A methionine sits on one of this target's helices, with an arginine and an isoleucine close by, and that mix of grease and charge is our site. The target is an AAA+ ATPase domain-containing protein from the Patescibacteria group, and we approach it with a helical minibinder of 79 residues. Every structure and binding effect here is a model's prediction, and none is an experimental finding.

Here is the target: MKLVILRGLPGCGKSTIAEELSNKLNSQVIYGDSFKREFMIANSDFKNEEVYLYSYDKITEEIERYFDQKEKLVVVDELFDNKEFVGRVKSFCKESNIEIFWFYIQRDFEKLLETEHQRERKIKNTIEDFKSLQNSLDKIKNEEEVFVDNNNDIKDSVEFILKNLENKL

And here is the starting binder: SPNRKMTQKEKINIHIIVNEEFQKKVRAGELTEEQMLSFLYEGVKEQGEKLQAKGVSVTEEEIKKLATVILAFHYLTGL

This is the structural model for those sequences.
């Protein structure tokens, strides 16, 4: 099995890229936010940390389930900003001989901030919040990680990823 | 008796449907922050009424709670 990981800041386009890739590659997708939704509906009183920890466990379980089912290719859409969680995924993939293709999806802070201003006033990510989260992402070093500029048409980013994967799948 | 509670699957389905319309409005800049909870409440209420027509018990408290969860999800995943 091969694992294609899309990580990056909120608003960078990960989920849209994941959907387009899955259609072109005829692959399964693991959406981390689906597990966050599941947990929050089932648990009316929660801390944000509990939601993320639940999602990390569920993502790991889905990777293992797809591996046991002999899936050839799985795309994962998640932040991958947590060092322990990334380490868990890398350890399982190493033990199972699963190749990981890391893609770091990037957009300029100006475009990310423009999206946040459209969400209106009460809770907004500041440039400092984005910088702090980017530092968390950047502290995690992944072997042969490919940086994807998603400041243009998303189809260009999808094509770039597909060319990068050419002859590797 | 027709007064069964909503299942977890039904709550997730309501969340998905209502959140899709909500995110379209947010991305289009069509909702102020003050309008967000009201929009979500009306959307969840509409979906809840469809279940009530099928004999499912859907209370006002459950509608408010689901709307609040969608708003919390919006802020959590939009970091």
């Amino acid at each position: 099995m091969k694992l294609v990981i899309l990580r990056g800041l909120p608003g960078c386009g990960k989920s849209t890229i994941a959907e387009e890739l899955s259609n072109k590659l005829n692959s399964q997708v693991i959406y981390g936010d689906s597990f966050k939704r599941e947990f929050m509906i089932a648990n009316s009183d929660f801390k944000n940390e509990e939601v993320y920890l639940y999602s990390y466990d569920k993502i790991t379980e889905e990777i293992e389930r797809y591996f046991d089912q002999k899936e050839k290719l799985v795309v994962v859409d998640e932040l991958f900003d947590n060092k322990e969680f990334v380490g868990r995924v890398k350890s399982f993939c190493k033990e199972s001989n699963i190749e990981i293709f890391w893609f770091y999806i990037q957009r300029d802070f100006e475009k990310l901030l423009e999206t946040e201003h459209q969400r209106e006033r009460k809770i907004k990510n500041t440039i400092e919040d984005f910088k702090s989260l980017q530092n968390s992402l950047d502290k995690i070093k992944n072997e042969e990680e490919v940086f994807v500029d998603n400041n243009n048409d998303i189809k260009d980013s999808v094509e770039f990823i597909l060319k990068n994967l050419e002859n590797k799948l | 008796s027709p007064n069964r509670k909503m299942t977890q699957k039904e709550k997730i389905n309501i969340h998905i449907i209502v959140n899709e319309e909500f995110q379209k409005k947010v991305r289009a800049g069509e909702l102020t922050e003050e309008q967000m909870l009201s929009f979500l409440y009306e959307g969840v209420k509409e979906q809840g009424e469809k279940l009530q027509a099928k004999g499912v018990s859907v209370t006002e408290e459950e509608i408010k709670k689901l709307a609040t969860v969608i708003l919390a999800f919006h802020y959590l995943t939009g970091l």

The binder's first helix lays Gln8, Lys11, Ile12 and His15 against target Ile41, while its third brings Val69, Phe73 and Leu76 to target Met40. Each step mutates the current lead, our best design so far, and is judged against it.

We begin with binder Glu34 to Asp, Phe73 to Glu and Leu79 to Gln. This form is predicted to grip the target far less tightly, and it has no reliable placement. Glu34 had no lasting contact, the terminal Leu79 touched target Leu133, and Phe73 lay across target Asp33, Lys36, Arg37 and Met40. I suspect the trade of that broad ring for a charge near Asp33, but we cannot separate the three mutations.

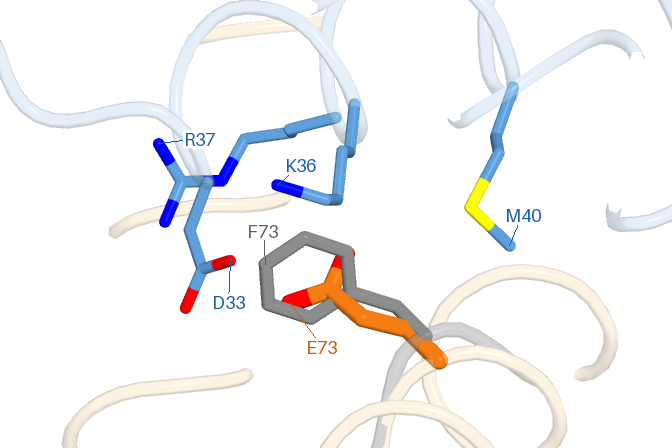
Phe73 to Glu, laid onto the earlier pose beside target Asp33, Lys36, Arg37 and Met40, with the old side chain gray, the new one orange and target residues blue. The close-ups each come from a single predicted structure, whose polar contacts are dashed; only those that persist from model to model count as bonds in the text.

Next, Leu76 to Glu is computed to be very unfavorable for binding. The leucine nestled among target Met40, Asn48, Val51 and Tyr52, its backbone hydrogen-bonded to Tyr52, whereas the mutant finds no convincing fit. A carboxylate presumably gives up too much water entering this largely nonpolar pocket.

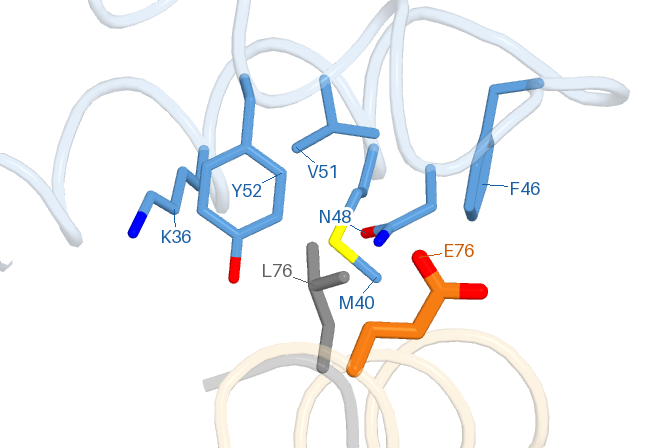
Leu76 to Glu, with target Met40, Asn48, Val51 and Tyr52.

For the variant with binder Glu33 to Lys, Met36 to Ile and Leu76 to Ile, predicted affinity holds about steady, so we keep the starting design. Ile76 preserves the leucine's contacts, suggesting that the pocket accepts a similar aliphatic side chain. On the second helix, position 33 trades target Lys122 for a backbone hydrogen bond with Glu120, and position 36 loses a faint contact with Arg119. Binder Tyr75 now touches Lys122.

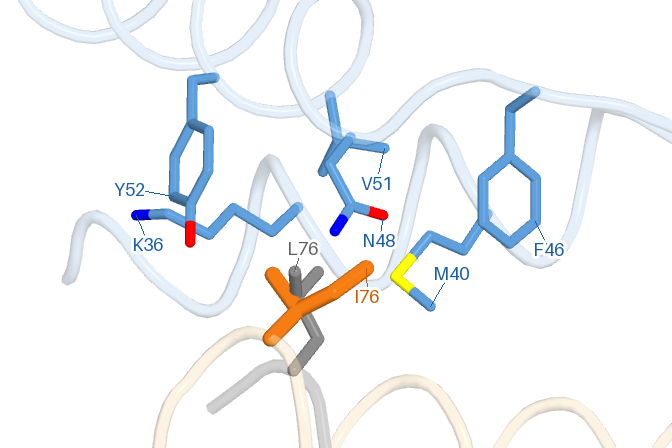
Leu76 to Ile, with target Met40, Asn48, Val51 and Tyr52.

Now take binder Gln8 to Ala, Glu33 to Asp and His74 to Glu. As I read the prediction, this is a heavy loss for binding, with no trustworthy arrangement of the complex. Gln8 hydrogen-bonded to the backbone of target Glu38 and touched Ile41 and Ala42, Glu33 met target Lys122, and His74 met Arg119. Alanine cannot offer glutamine's side-chain bond, although any of the three mutations could be responsible.

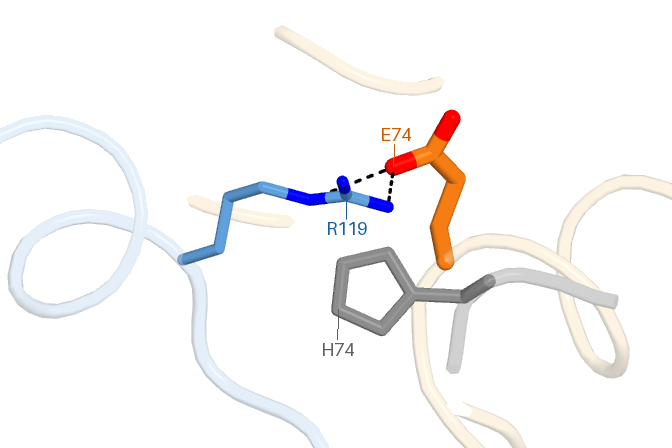
His74 to Glu, with target Arg119.

With His15 to Phe, modelled binding stays about level with the current lead, which we retain. The histidine rested against target Arg37 and Ile41 and hydrogen-bonded to Arg37. Phenylalanine gives up the bond but touches the same residues, so in this pose a ring alone seems sufficient.

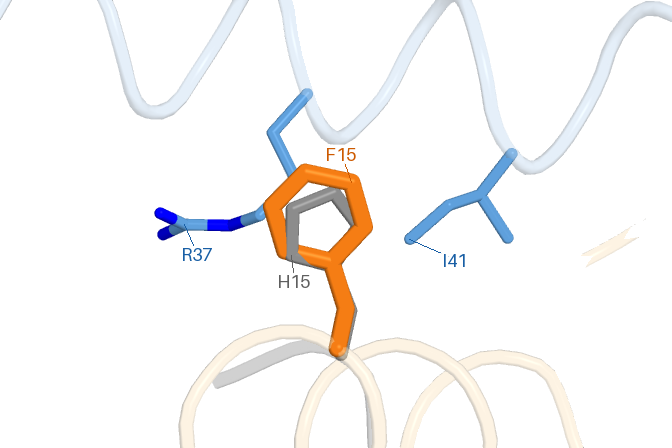
His15 to Phe, with target Arg37 and Ile41.

The Leu79 to Ser form is predicted to hold the target more tightly, and it becomes the current lead. The binder shifts, and its terminal residue exchanges a nonpolar contact with target Leu133 for a hydrogen bond to target Asp33. A small hydroxyl suits a carboxylate, and it plausibly pins down the end of the chain.

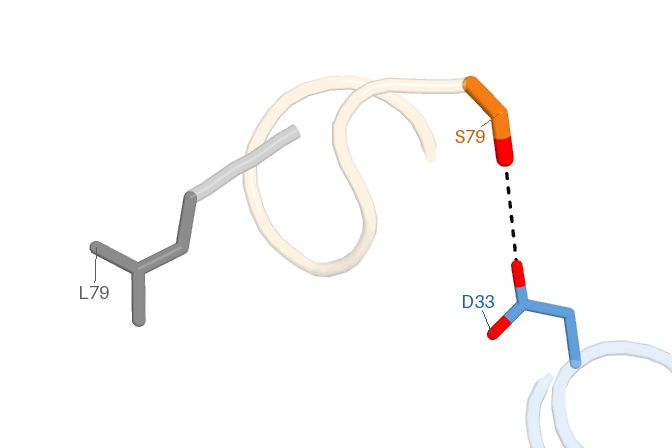
Leu79 to Ser, with target Asp33 and the old binder laid onto the new pose.

On that background, Ala28 to Ser, Gly29 to Pro and Leu76 to Gln are together strongly unfavorable for predicted binding. No dependable pose emerges. Ala28 and Gly29 made no regular target contact, though proline could distort the loop after the first helix. Glutamine puts a polar amide where leucine met target Met40 and Val51, which echoes the glutamate result without isolating the cause.

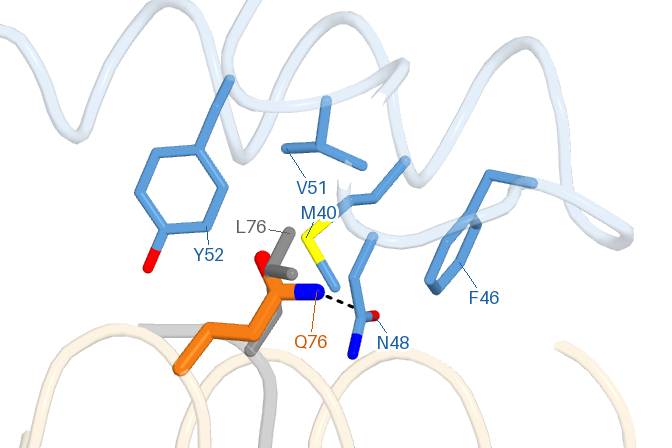
Leu76 to Gln, with target Met40, Asn48, Val51 and Tyr52.

For the variant carrying Ala28 to Arg, Phe73 to Leu and Leu76 to Phe, computed affinity declines steeply, and the binder's placement becomes uncertain. Ala28 was not a contact, and the other two positions remain hydrophobic, so shape may matter. Leucine might cover too little of the surface around target Arg37, or phenylalanine might crowd the pocket by Val51. The new arginine could also contribute.

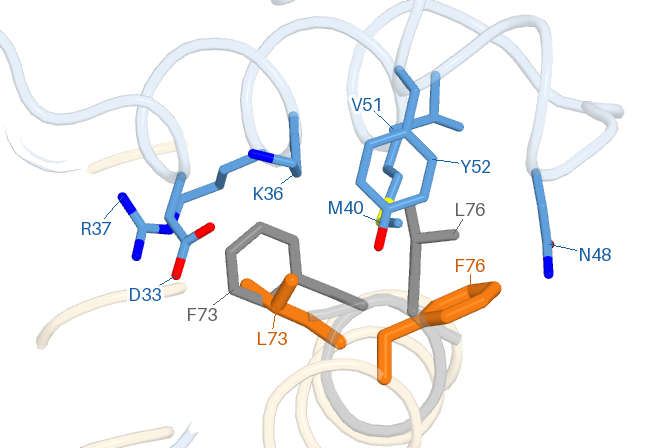
Leu76 to Phe and Phe73 to Leu, with target Asp33, Lys36, Arg37, Met40, Val51 and Tyr52.

We turn to Lys64 to Glu, Val69 to Thr and Ile70 to Ala, all on the third helix. To my eye the prediction is a gain for binding, and all three enter the current lead. In this pose Val69 touched only target Met40, while the similarly shaped threonine also reaches Ile41. That may help, but positions 64 and 70, without steady target contacts before or after, could be acting through the binder's own fold.

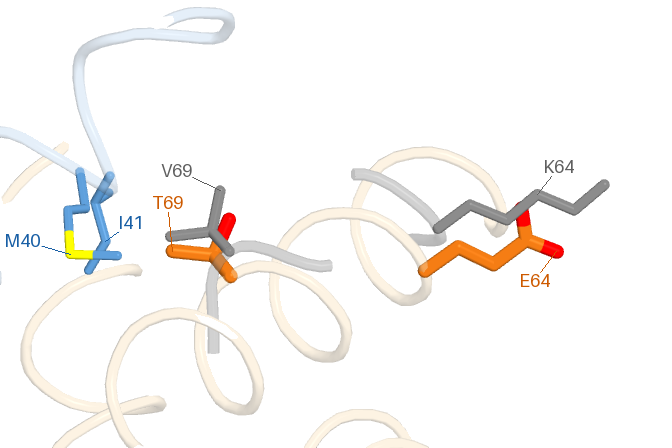
Val69 to Thr and Lys64 to Glu, with target Met40 and Ile41.

With Tyr75 to Lys, predicted binding is about even with the current lead, and the tyrosine stays. The pose moves, but neither side chain at this third-helix position engages the target consistently, which fits the indifferent result.

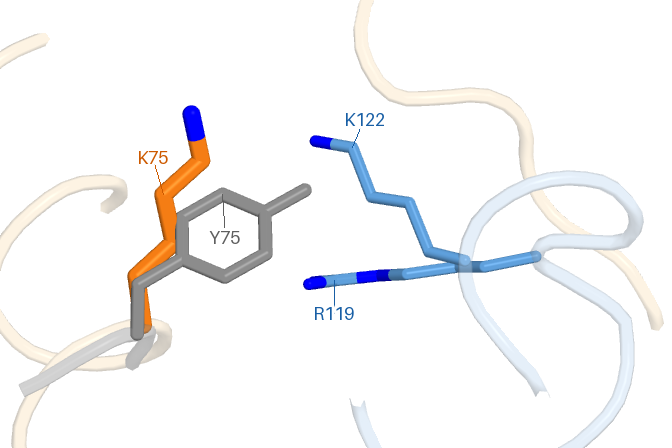
Tyr75 to Lys, with target Arg119 and Lys122.

We now try His15 to Phe on the current lead, and this form is modelled to grip far less tightly. Again the ring touches target Arg37 and Ile41 without the hydrogen bond. This time, however, the binder shifts, His74 picks up target Arg119, and Ser79 loses its bond to target Asp33. My inference is that histidine helps maintain the pose Ser79 needs, a role it did not have in the starting design. A mutation tolerated in one background can be costly in another.

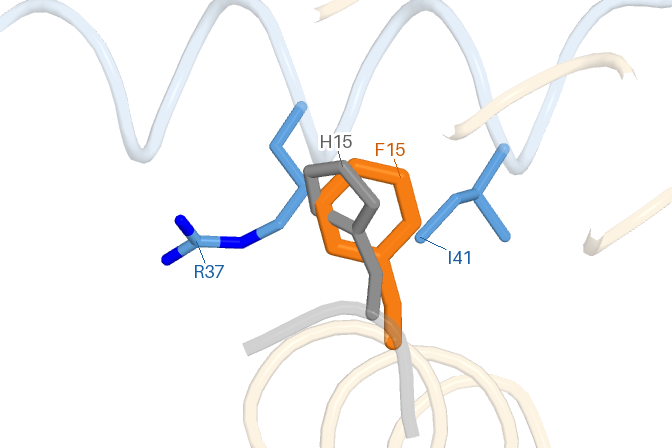
His15 to Phe, with target Arg37 and Ile41.

Lys11 to Ile is expected to be unfavorable for binding. Both side chains touch target Ile41, but elsewhere Gln8 loses its bond to the Glu38 backbone, Thr69 loses Ile41 and Leu76 loses Met40. Perhaps the stiff, branched isoleucine seats the helices less well than lysine's flexible chain does.

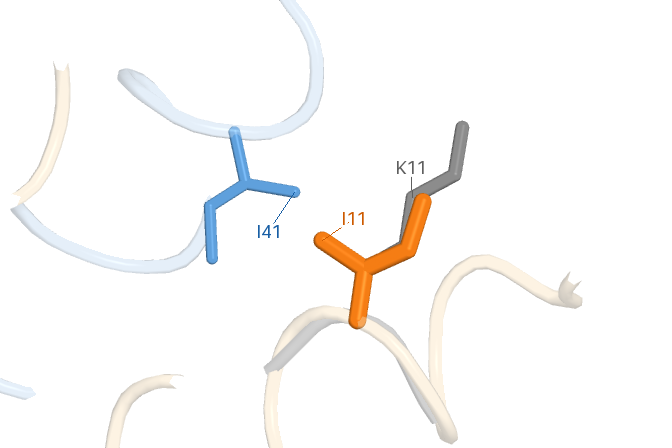
Lys11 to Ile, with target Ile41.

For the binder's Glu33 to His variant, predicted affinity declines. The glutamate lay against target Lys122, while histidine finds no regular partner, and the pose shifts so that binder Ile12 meets target Glu38. Lost charge pairing is one explanation, but the earlier variant with lysine here held level and found another contact, so having a partner may matter more than being acidic.

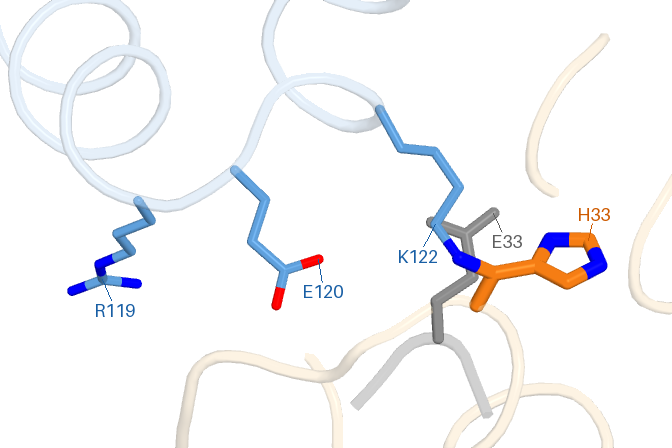
Binder Glu33 to His, with target Arg119, Glu120 and Lys122.

Consider Lys9 to Gln, Glu62 to Asp and Ala72 to Asp. I would call the predicted result a non-event for binding, and the current lead stands. Position 9 on the first helix and position 62 on the third have no lasting target contacts either way, and Asp72 only grazes target Met40, as alanine did.

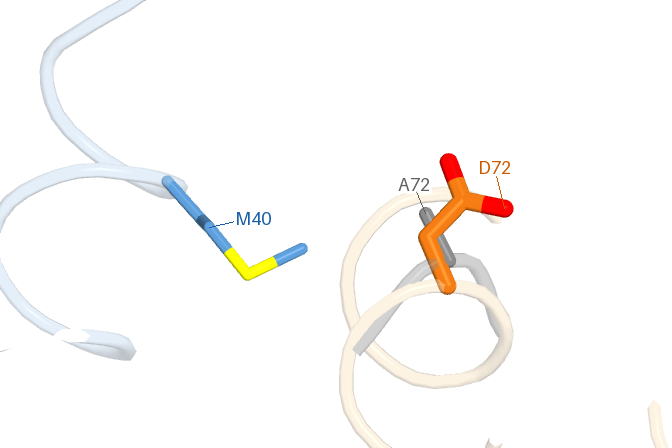
Ala72 to Asp, with target Met40.

With Lys9 to Gln, Ala72 to Asp and Tyr75 to Lys, computed binding improves over the current lead, and we keep all three. The contacts do not explain it: Gln9 and Lys75 have no steady target partner, Asp72 still just brushes Met40, and binder Lys65 loses target Ser44. Asp72 and Lys75 lie about a helical turn apart and might stabilize each other, but that is conjecture. Each mutation appeared earlier in a neutral variant, so none earns the credit alone.

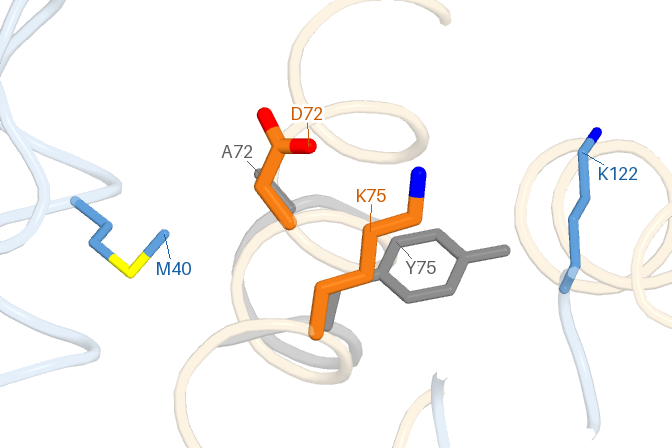
Ala72 to Asp and Tyr75 to Lys, with target Met40 and Lys122.

That gives us the best design overall, carrying Gln9, Glu64, Thr69, Ala70, Asp72, Lys75 and Ser79. It is predicted to bind far better than the start, with a confidently modelled interface.

Its sequence is: SPNRKMTQQEKINIHIIVNEEFQKKVRAGELTEEQMLSFLYEGVKEQGEKLQAKGVSVTEEEIEKLATTALDFHKLTGS

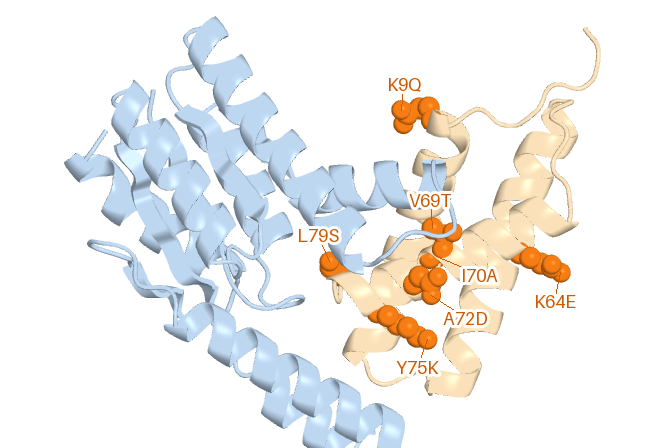
The final complex, with the target pale blue, the binder pale orange and side chains that differ from the start as orange spheres.

So what does this target want? The predictions favor an aliphatic residue, leucine or perhaps isoleucine, at binder position 76, in the pocket of target Met40, Asn48, Val51 and Tyr52. They favor keeping Phe73 across target Asp33, Lys36, Arg37 and Met40, with the small, branched Thr69 against Met40 and Ile41 and a hydroxyl at position 79 bonding to Asp33. On the first helix, they favor His15 bonding to target Arg37, Gln8 bonding to the Glu38 backbone, and Lys11 and Ile12 against Ile41.

They argue against glutamate at binder position 76, isoleucine at 11, histidine at 33 and, in the improved design, phenylalanine at 15. Replacing Phe73 or Gln8, or putting glutamine or phenylalanine at 76, also looks risky, though we saw those mutations only in combination.